# Editing a nanobody against amicyanin

The target is amicyanin from Nitrosocosmicus: MTINRGDKLIWVNKDFGIHTVTENQGLFGSKALRPDQTFEFTFENAGTYDYHCKLHPEMVGKIIVN

The starting nanobody, numbered sequentially along its chain: QVQLVESGGGLVQAGGSLRLACIASGRTSSIDAMAWFRQAPGKEREFVAAIIFSGDSTYYGESVKGRFTISRDNAKNTVYLQMNRLKPEDTAVYFCAAHRDGIIINLNPKNFDFWGQGTQVTVSS

Folding the sequences together gives this model.
Amino acid sequence: MTINRGDKLIWVNKDFGIHTVTENQGLFGSKALRPDQTFEFTFENAGTYDYHCKLHPEMVGKIIVN
Amino acid sequence: QVQLVESGGGLVQAGGSLRLACIASGRTSSIDAMAWFRQAPGKEREFVAAIIFSGDSTYYGESVKGRFTISRDNAKNTVYLQMNRLKPEDTAVYFCAAHRDGIIINLNPKNFDFWGQGTQVTVSS
Repeated sequence: MTINRGDKLIWVNKDFGIHTVTENQGLFGSKALRPDQTFEFTFENAGTYDYHCKLHPEMVGKIIVN
Repeated sequence: QVQLVESGGGLVQAGGSLRLACIASGRTSSIDAMAWFRQAPGKEREFVAAIIFSGDSTYYGESVKGRFTISRDNAKNTVYLQMNRLKPEDTAVYFCAAHRDGIIINLNPKNFDFWGQGTQVTVSS
């Protein structure tokens, strides 16, 4: 997913299970998100941010900030 | 395929209140969030408030936090913005916007799929 500096993203847990949004180098991370819970983060710096679910490490994502 | 119509704008004195409404119609079942943005003359469109339909979580821009409240009535496909303690700097055209299907919602205006025509709010000193 590609975004711009200053953009705020909101992750929504739409599953029945618990998930996290955990950046691989620790730059941001959510608490355990129950169904319908959200996590927000504002990306102020350009770069590439890889993240995963701590409970489901195969669930990965990437944010590219220009 | 989705139409958004704002209402409730007008002229109000500083310190006053207004309540905006946005009615969604058409193929609304795929909408996962609705938001209010505003644009003053010569400025970029600014995020005001959002409500996430899953769980009804709300988010606010820093300049309106504590003064504005977003809410919705799902039975009427309507989102409201209650604006209290209005200031002259709140003067703008207020736009309703809707986001379609996703687990990640970017609050940047360019990432909203549907837009209303806007309603003018003018706050006099």

All structures and effects here are predictions, and none rests on a binding measurement.

## Round 1: isoleucine 105 to aspartate

How does an acid fare here in the binder's CDR3 loop?

Predicted affinity is far lower than for the starting design, our initial template. Ile105 pairs backbone to backbone with target Ile10, while the variant has no reliable pose. A charge may be costly beside this hydrophobic stretch of strand.

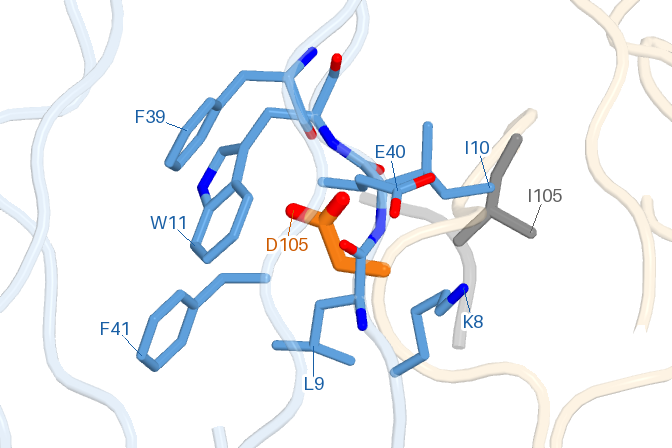
Isoleucine 105 to aspartate, overlaid on the earlier pose near target Ile10, with the old side chain gray, the new orange and the target blue. Each close-up shows one of several predicted models, with close polar atoms joined by dashes; a bond that most other predictions lack is treated as absent in the text.

## Round 2: isoleucine 105 to leucine, leucine 107 to isoleucine

What happens when these CDR3 isomers trade places?

Computed binding drops sharply, and the pose becomes uncertain. In the template both residues bond to the target's backbone, and Leu107 also rests against target Lys8 and Ile10. Hydrophobicity is preserved, so side-chain shape probably matters.

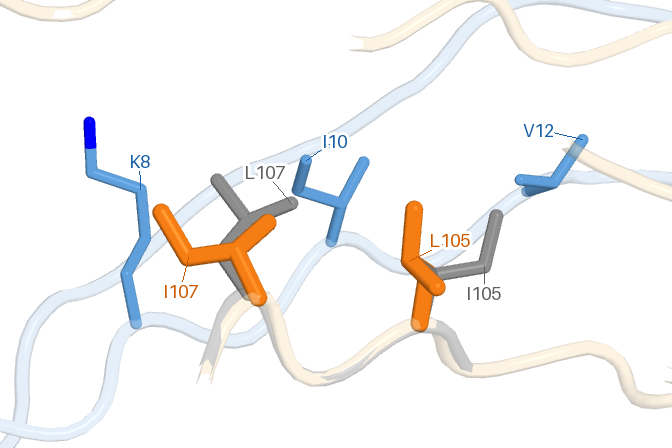
Isoleucine 105 to leucine and leucine 107 to isoleucine, near target Lys8 and Ile10.

## Round 3: serine 57 to glutamate, tyrosine 59 to leucine

What do these CDR2 edits do?

The predicted effect is strongly negative, with no dependable placement. Ser57 only grazes target Asp36 and Thr38, while Tyr59 lies against target Ile10 and Glu40 and hydrogen-bonds to Thr38. Leucine cannot make that bond, and glutamate may repel Asp36.

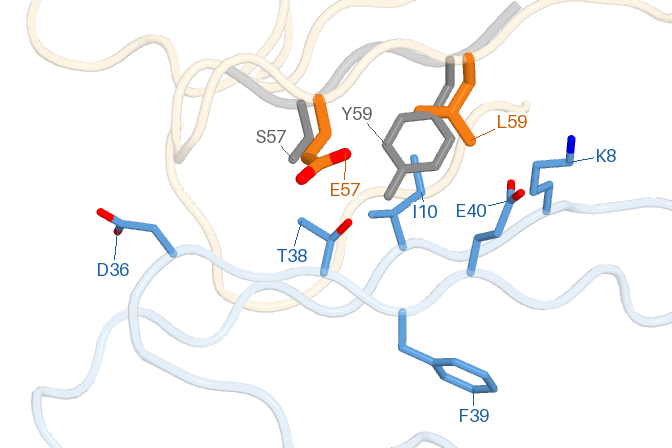
Serine 57 to glutamate and tyrosine 59 to leucine, near target Asp36, Thr38 and Glu40.

## Round 4: serine 57 to aspartate, asparagine 108 to serine

How does this pairing across CDR2 and CDR3 compare?

It scores below the template. Asp57 gains a hydrogen bond to target Thr38, but Ser108 hardly reaches target Asp7, which Asn108 holds through packing and a hydrogen bond. That loss may outweigh the gain.

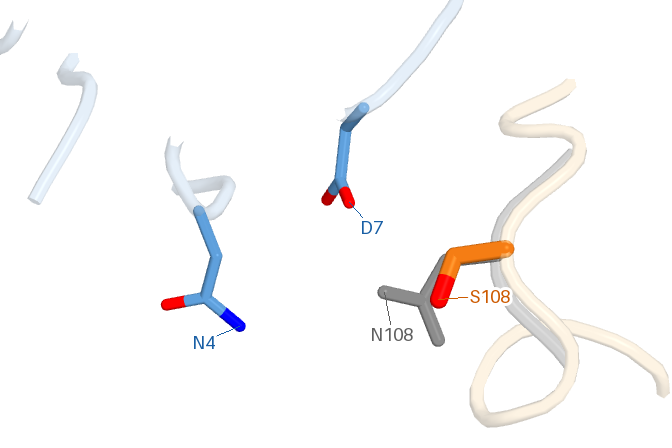
Asparagine 108 to serine, beside target Asn4 and Asp7.

## Round 5: asparagine 108 to glycine

What if this side chain is removed altogether?

The modelled interaction gets much weaker, and no clear pose emerges. This lone edit suggests that Asn108's bond to target Asp7 is an anchor, although glycine may also loosen the loop.

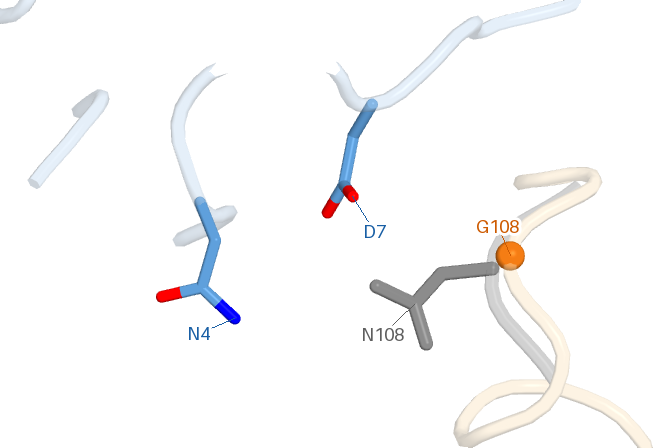
Asparagine 108 to glycine, beside target Asn4 and Asp7.

## Round 6: glycine 55 to asparagine, tyrosine 59 to asparagine

What comes of adding amides to CDR2?

Predicted affinity is higher, and this design becomes the template. Where Gly55 only brushes target Asp36, Asn55 hydrogen-bonds to target Thr38, taking over Tyr59's partner. Asn59 gives up the ring's packing but bonds to target Lys8 and Glu40, as suits an amide that both accepts and donates hydrogen bonds. Binder Ser54 also shifts its bond to the backbone of Asp36. Either edit, or both, could account for the gain.

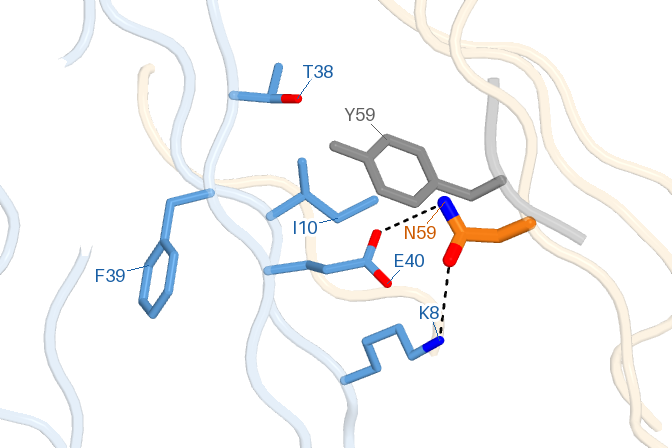
Tyrosine 59 to asparagine, near target Lys8, Thr38 and Glu40.

## Round 7: asparagine 59 to aspartate

What changes when that amide becomes an acid?

Computed binding goes down steeply. Asp59 forms a salt bridge with target Lys8, but its charge sits close to target Glu40, formerly a hydrogen-bond partner. Repulsion and the lost bond probably cost more than the bridge returns.

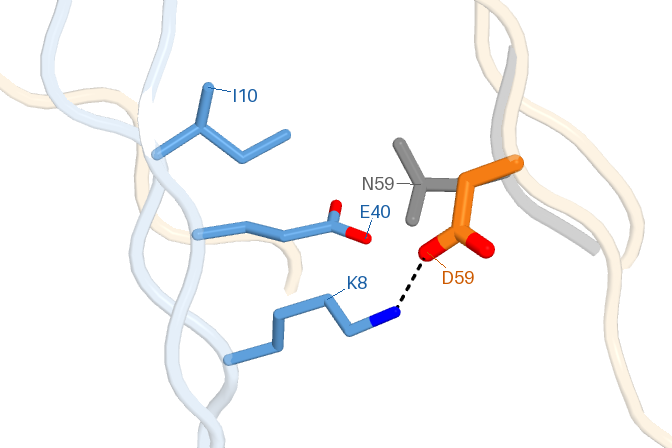
Asparagine 59 to aspartate, near target Lys8 and Glu40.

## Round 8: isoleucine 103 to valine, asparagine 108 to glycine

How do smaller residues at these CDR3 sites perform?

The variant scores far below the template. Val103 keeps the backbone bond to target Val12, whereas Gly108 loses hold of target Asp7. Round 5 makes glycine the likelier cause.

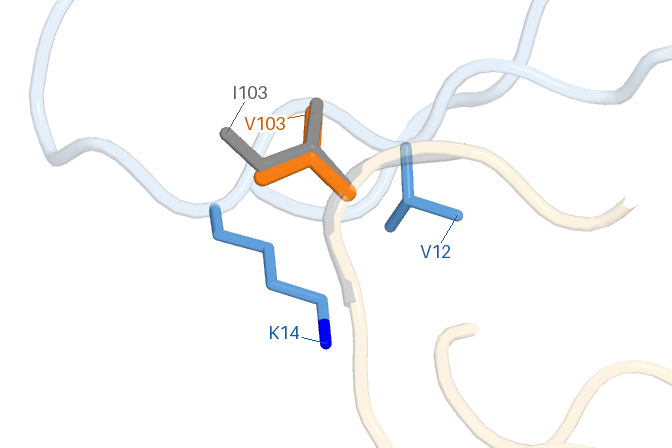
Isoleucine 103 to valine, near target Val12 and Lys14.

## Round 9: aspartate 101 to serine, isoleucine 105 to valine

What follows from trimming CDR3 here?

The predicted effect is negative. Asp101 forms a salt bridge with target Lys14, which serine scarcely touches. Val105 retains the backbone bond to target Ile10, so the missing charge is a plausible explanation.

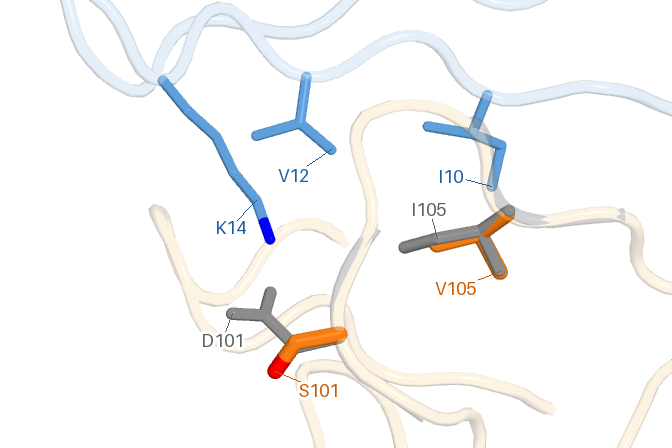
Aspartate 101 to serine and isoleucine 105 to valine, near target Ile10 and Lys14.

## Round 10: serine 54 to threonine, isoleucine 103 to phenylalanine

What does added bulk in CDR2 and CDR3 do?

The modelled interaction gets stronger, and both edits enter the template. Thr54 still lies against target Asp36 and now reaches target Val12, while serine's bond to the Asp36 backbone passes to binder Asn55. Phe103 keeps its backbone bond to Val12 and adds packing against target Lys14, whose long hydrocarbon stem can accommodate a ring. The extra nonpolar contact probably helps, though neither edit is tested alone.

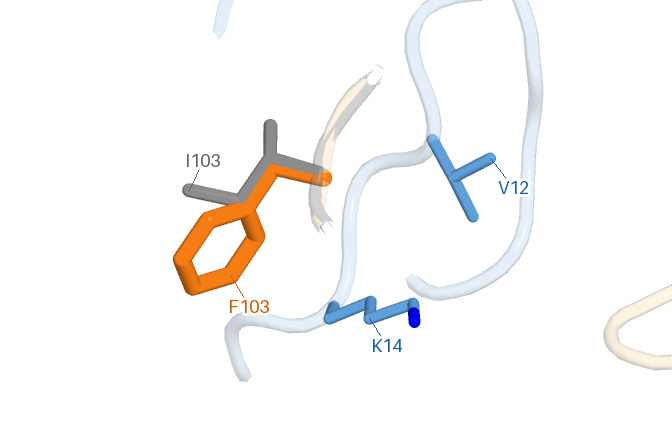
Isoleucine 103 to phenylalanine, near target Val12 and Lys14.

## Round 11: aspartate 32 to serine, asparagine 108 to tyrosine

How does the design respond to these CDR1 and CDR3 edits?

Predicted affinity is much lower, and the pose is unresolved. Serine cannot reproduce Asp32's salt bridge with target Lys14, and tyrosine may be too large for Asn108's place against target Asp7.

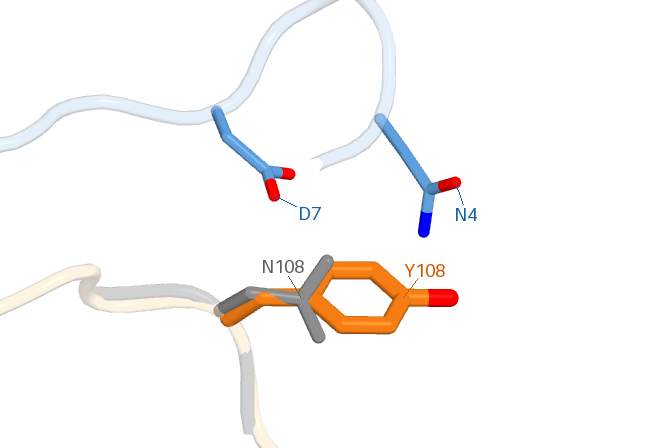
Asparagine 108 to tyrosine, overlaid on the earlier pose near target Asn4 and Asp7.

## Round 12: isoleucine 105 to threonine, asparagine 106 to tyrosine

What happens when these CDR3 neighbors gain hydroxyl groups?

Computed binding falls a long way, with no trustworthy pose. Asn106 bonds to target Asp7 and fits against target Leu9, where a ring may cause crowding. Threonine also adds polarity where Ile105 pairs with target Ile10.

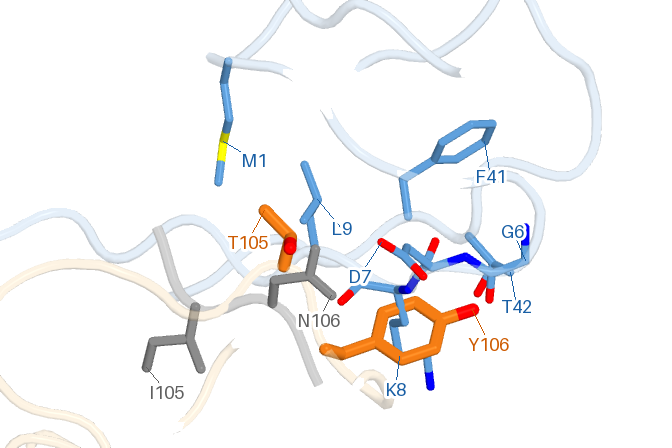
Isoleucine 105 to threonine and asparagine 106 to tyrosine, overlaid on the earlier pose near target Asp7 and Leu9.

## Round 13: aspartate 101 to glycine, isoleucine 105 to valine

How does valine fare with glycine as its companion?

This pair scores below the template. Gly101 has no lasting target contact, while Val105 still bonds to target Ile10. Losing the bridge to target Lys14 again fits the result, but valine, also present in round 9, could contribute.

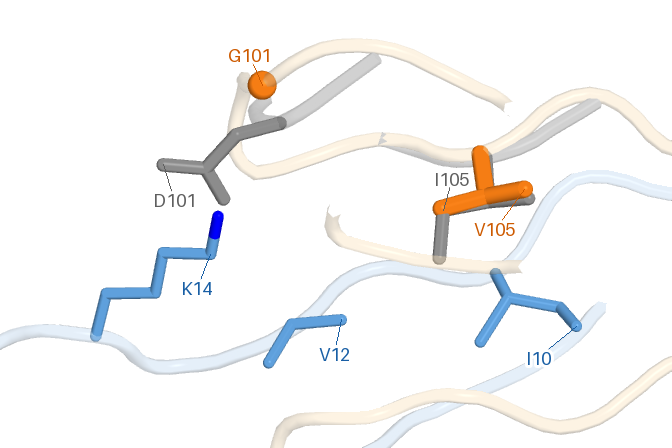
Aspartate 101 to glycine and isoleucine 105 to valine, near target Ile10 and Lys14.

## Round 14: threonine 54 to serine, asparagine 106 to threonine

What do these polar substitutions bring?

The predicted effect is heavily negative, leaving the placement in doubt. Serine lacks the methyl that may let Thr54 reach target Val12, and threonine may be too short for Asn106's bond to target Asp7. Earlier templates hold their pose with Ser54, so suspicion falls more on Thr106.

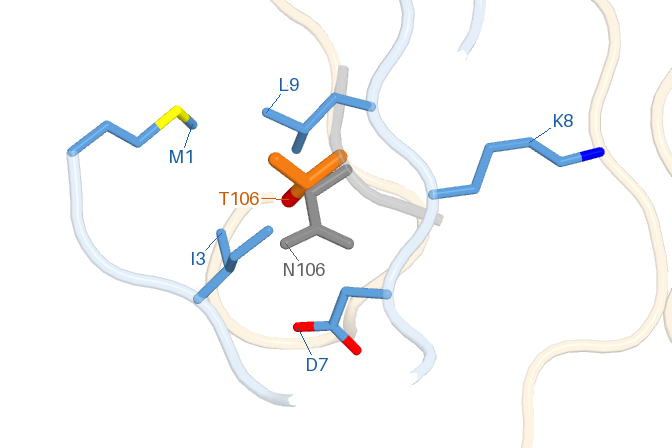
Asparagine 106 to threonine, near target Asp7 and Leu9.

## Round 15: asparagine 111 to aspartate

What does a charge do later in CDR3?

Computed binding goes up, and the edit joins the template. Asn111 makes no persistent target contact, and Asp111 only brings a like charge near target Asp7. The contacts do not explain this gain.

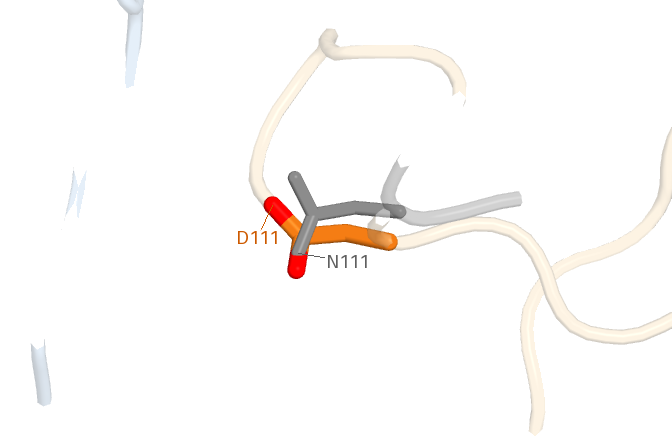
Asparagine 111 to aspartate, with no target residue near enough to draw.

## Round 16: asparagine 55 to tyrosine, asparagine 106 to histidine

How do rings compare with these amides?

The modelled interaction gets far weaker. Tyr55 leans on target Asp36 and Gln37 but loses the hydrogen bonds to Asp36 and Thr38. His106 keeps its bond to target Asp7 and adds contact with target Met1 and Ile3. Elsewhere, binder Thr54 trades contact with target Val12 for a bond to the Asp36 backbone, and binder Asn108 lets go of Asp7. The added packing apparently cannot offset these losses.

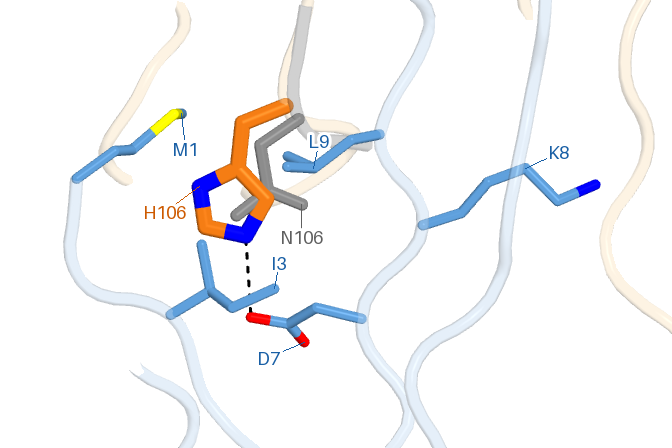
Asparagine 106 to histidine, near target Met1, Ile3, Asp7 and Leu9.

## What the target wants

The best design comes from round 15 and carries Thr54, Asn55, Asn59, Phe103 and Asp111. Its modelled interface is confident, and its predicted affinity is far higher than at the start.

Its sequence is: QVQLVESGGGLVQAGGSLRLACIASGRTSSIDAMAWFRQAPGKEREFVAAIIFTNDSTNYGESVKGRFTISRDNAKNTVYLQMNRLKPEDTAVYFCAAHRDGFIINLNPKDFDFWGQGTQVTVSS

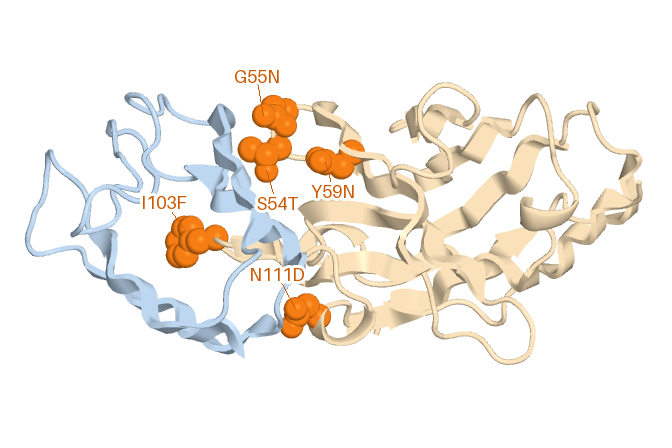
The final complex, with the target pale blue, the binder pale orange and the changed side chains as orange spheres.

The predictions favor a CDR3 that runs along the target's strand, with binder Phe103, Ile105 and Leu107 bonding to the backbones of target Val12, Ile10 and Lys8. These positions suit hydrophobic side chains of particular shapes. Binder Ile104 covers target Met1, Leu9 and Trp11, though it is never varied.

Around that core, the models prefer binder Asp32 and Asp101 facing target Lys14, and binder Asn106 and Asn108 holding target Asp7. In CDR2 they favor compact, neutral residues: Thr54 against target Val12, Asn55 bonding to target Asp36 and Thr38, and Asn59 linking target Lys8 and Glu40. They also favor binder Asp111, for unclear reasons.

The predictions argue against an acid at binder position 59 or 105 and against shrinking Asn108. Every variant that replaces Asn106 or removes a salt bridge to Lys14 also scores below its template, although each carries a second edit.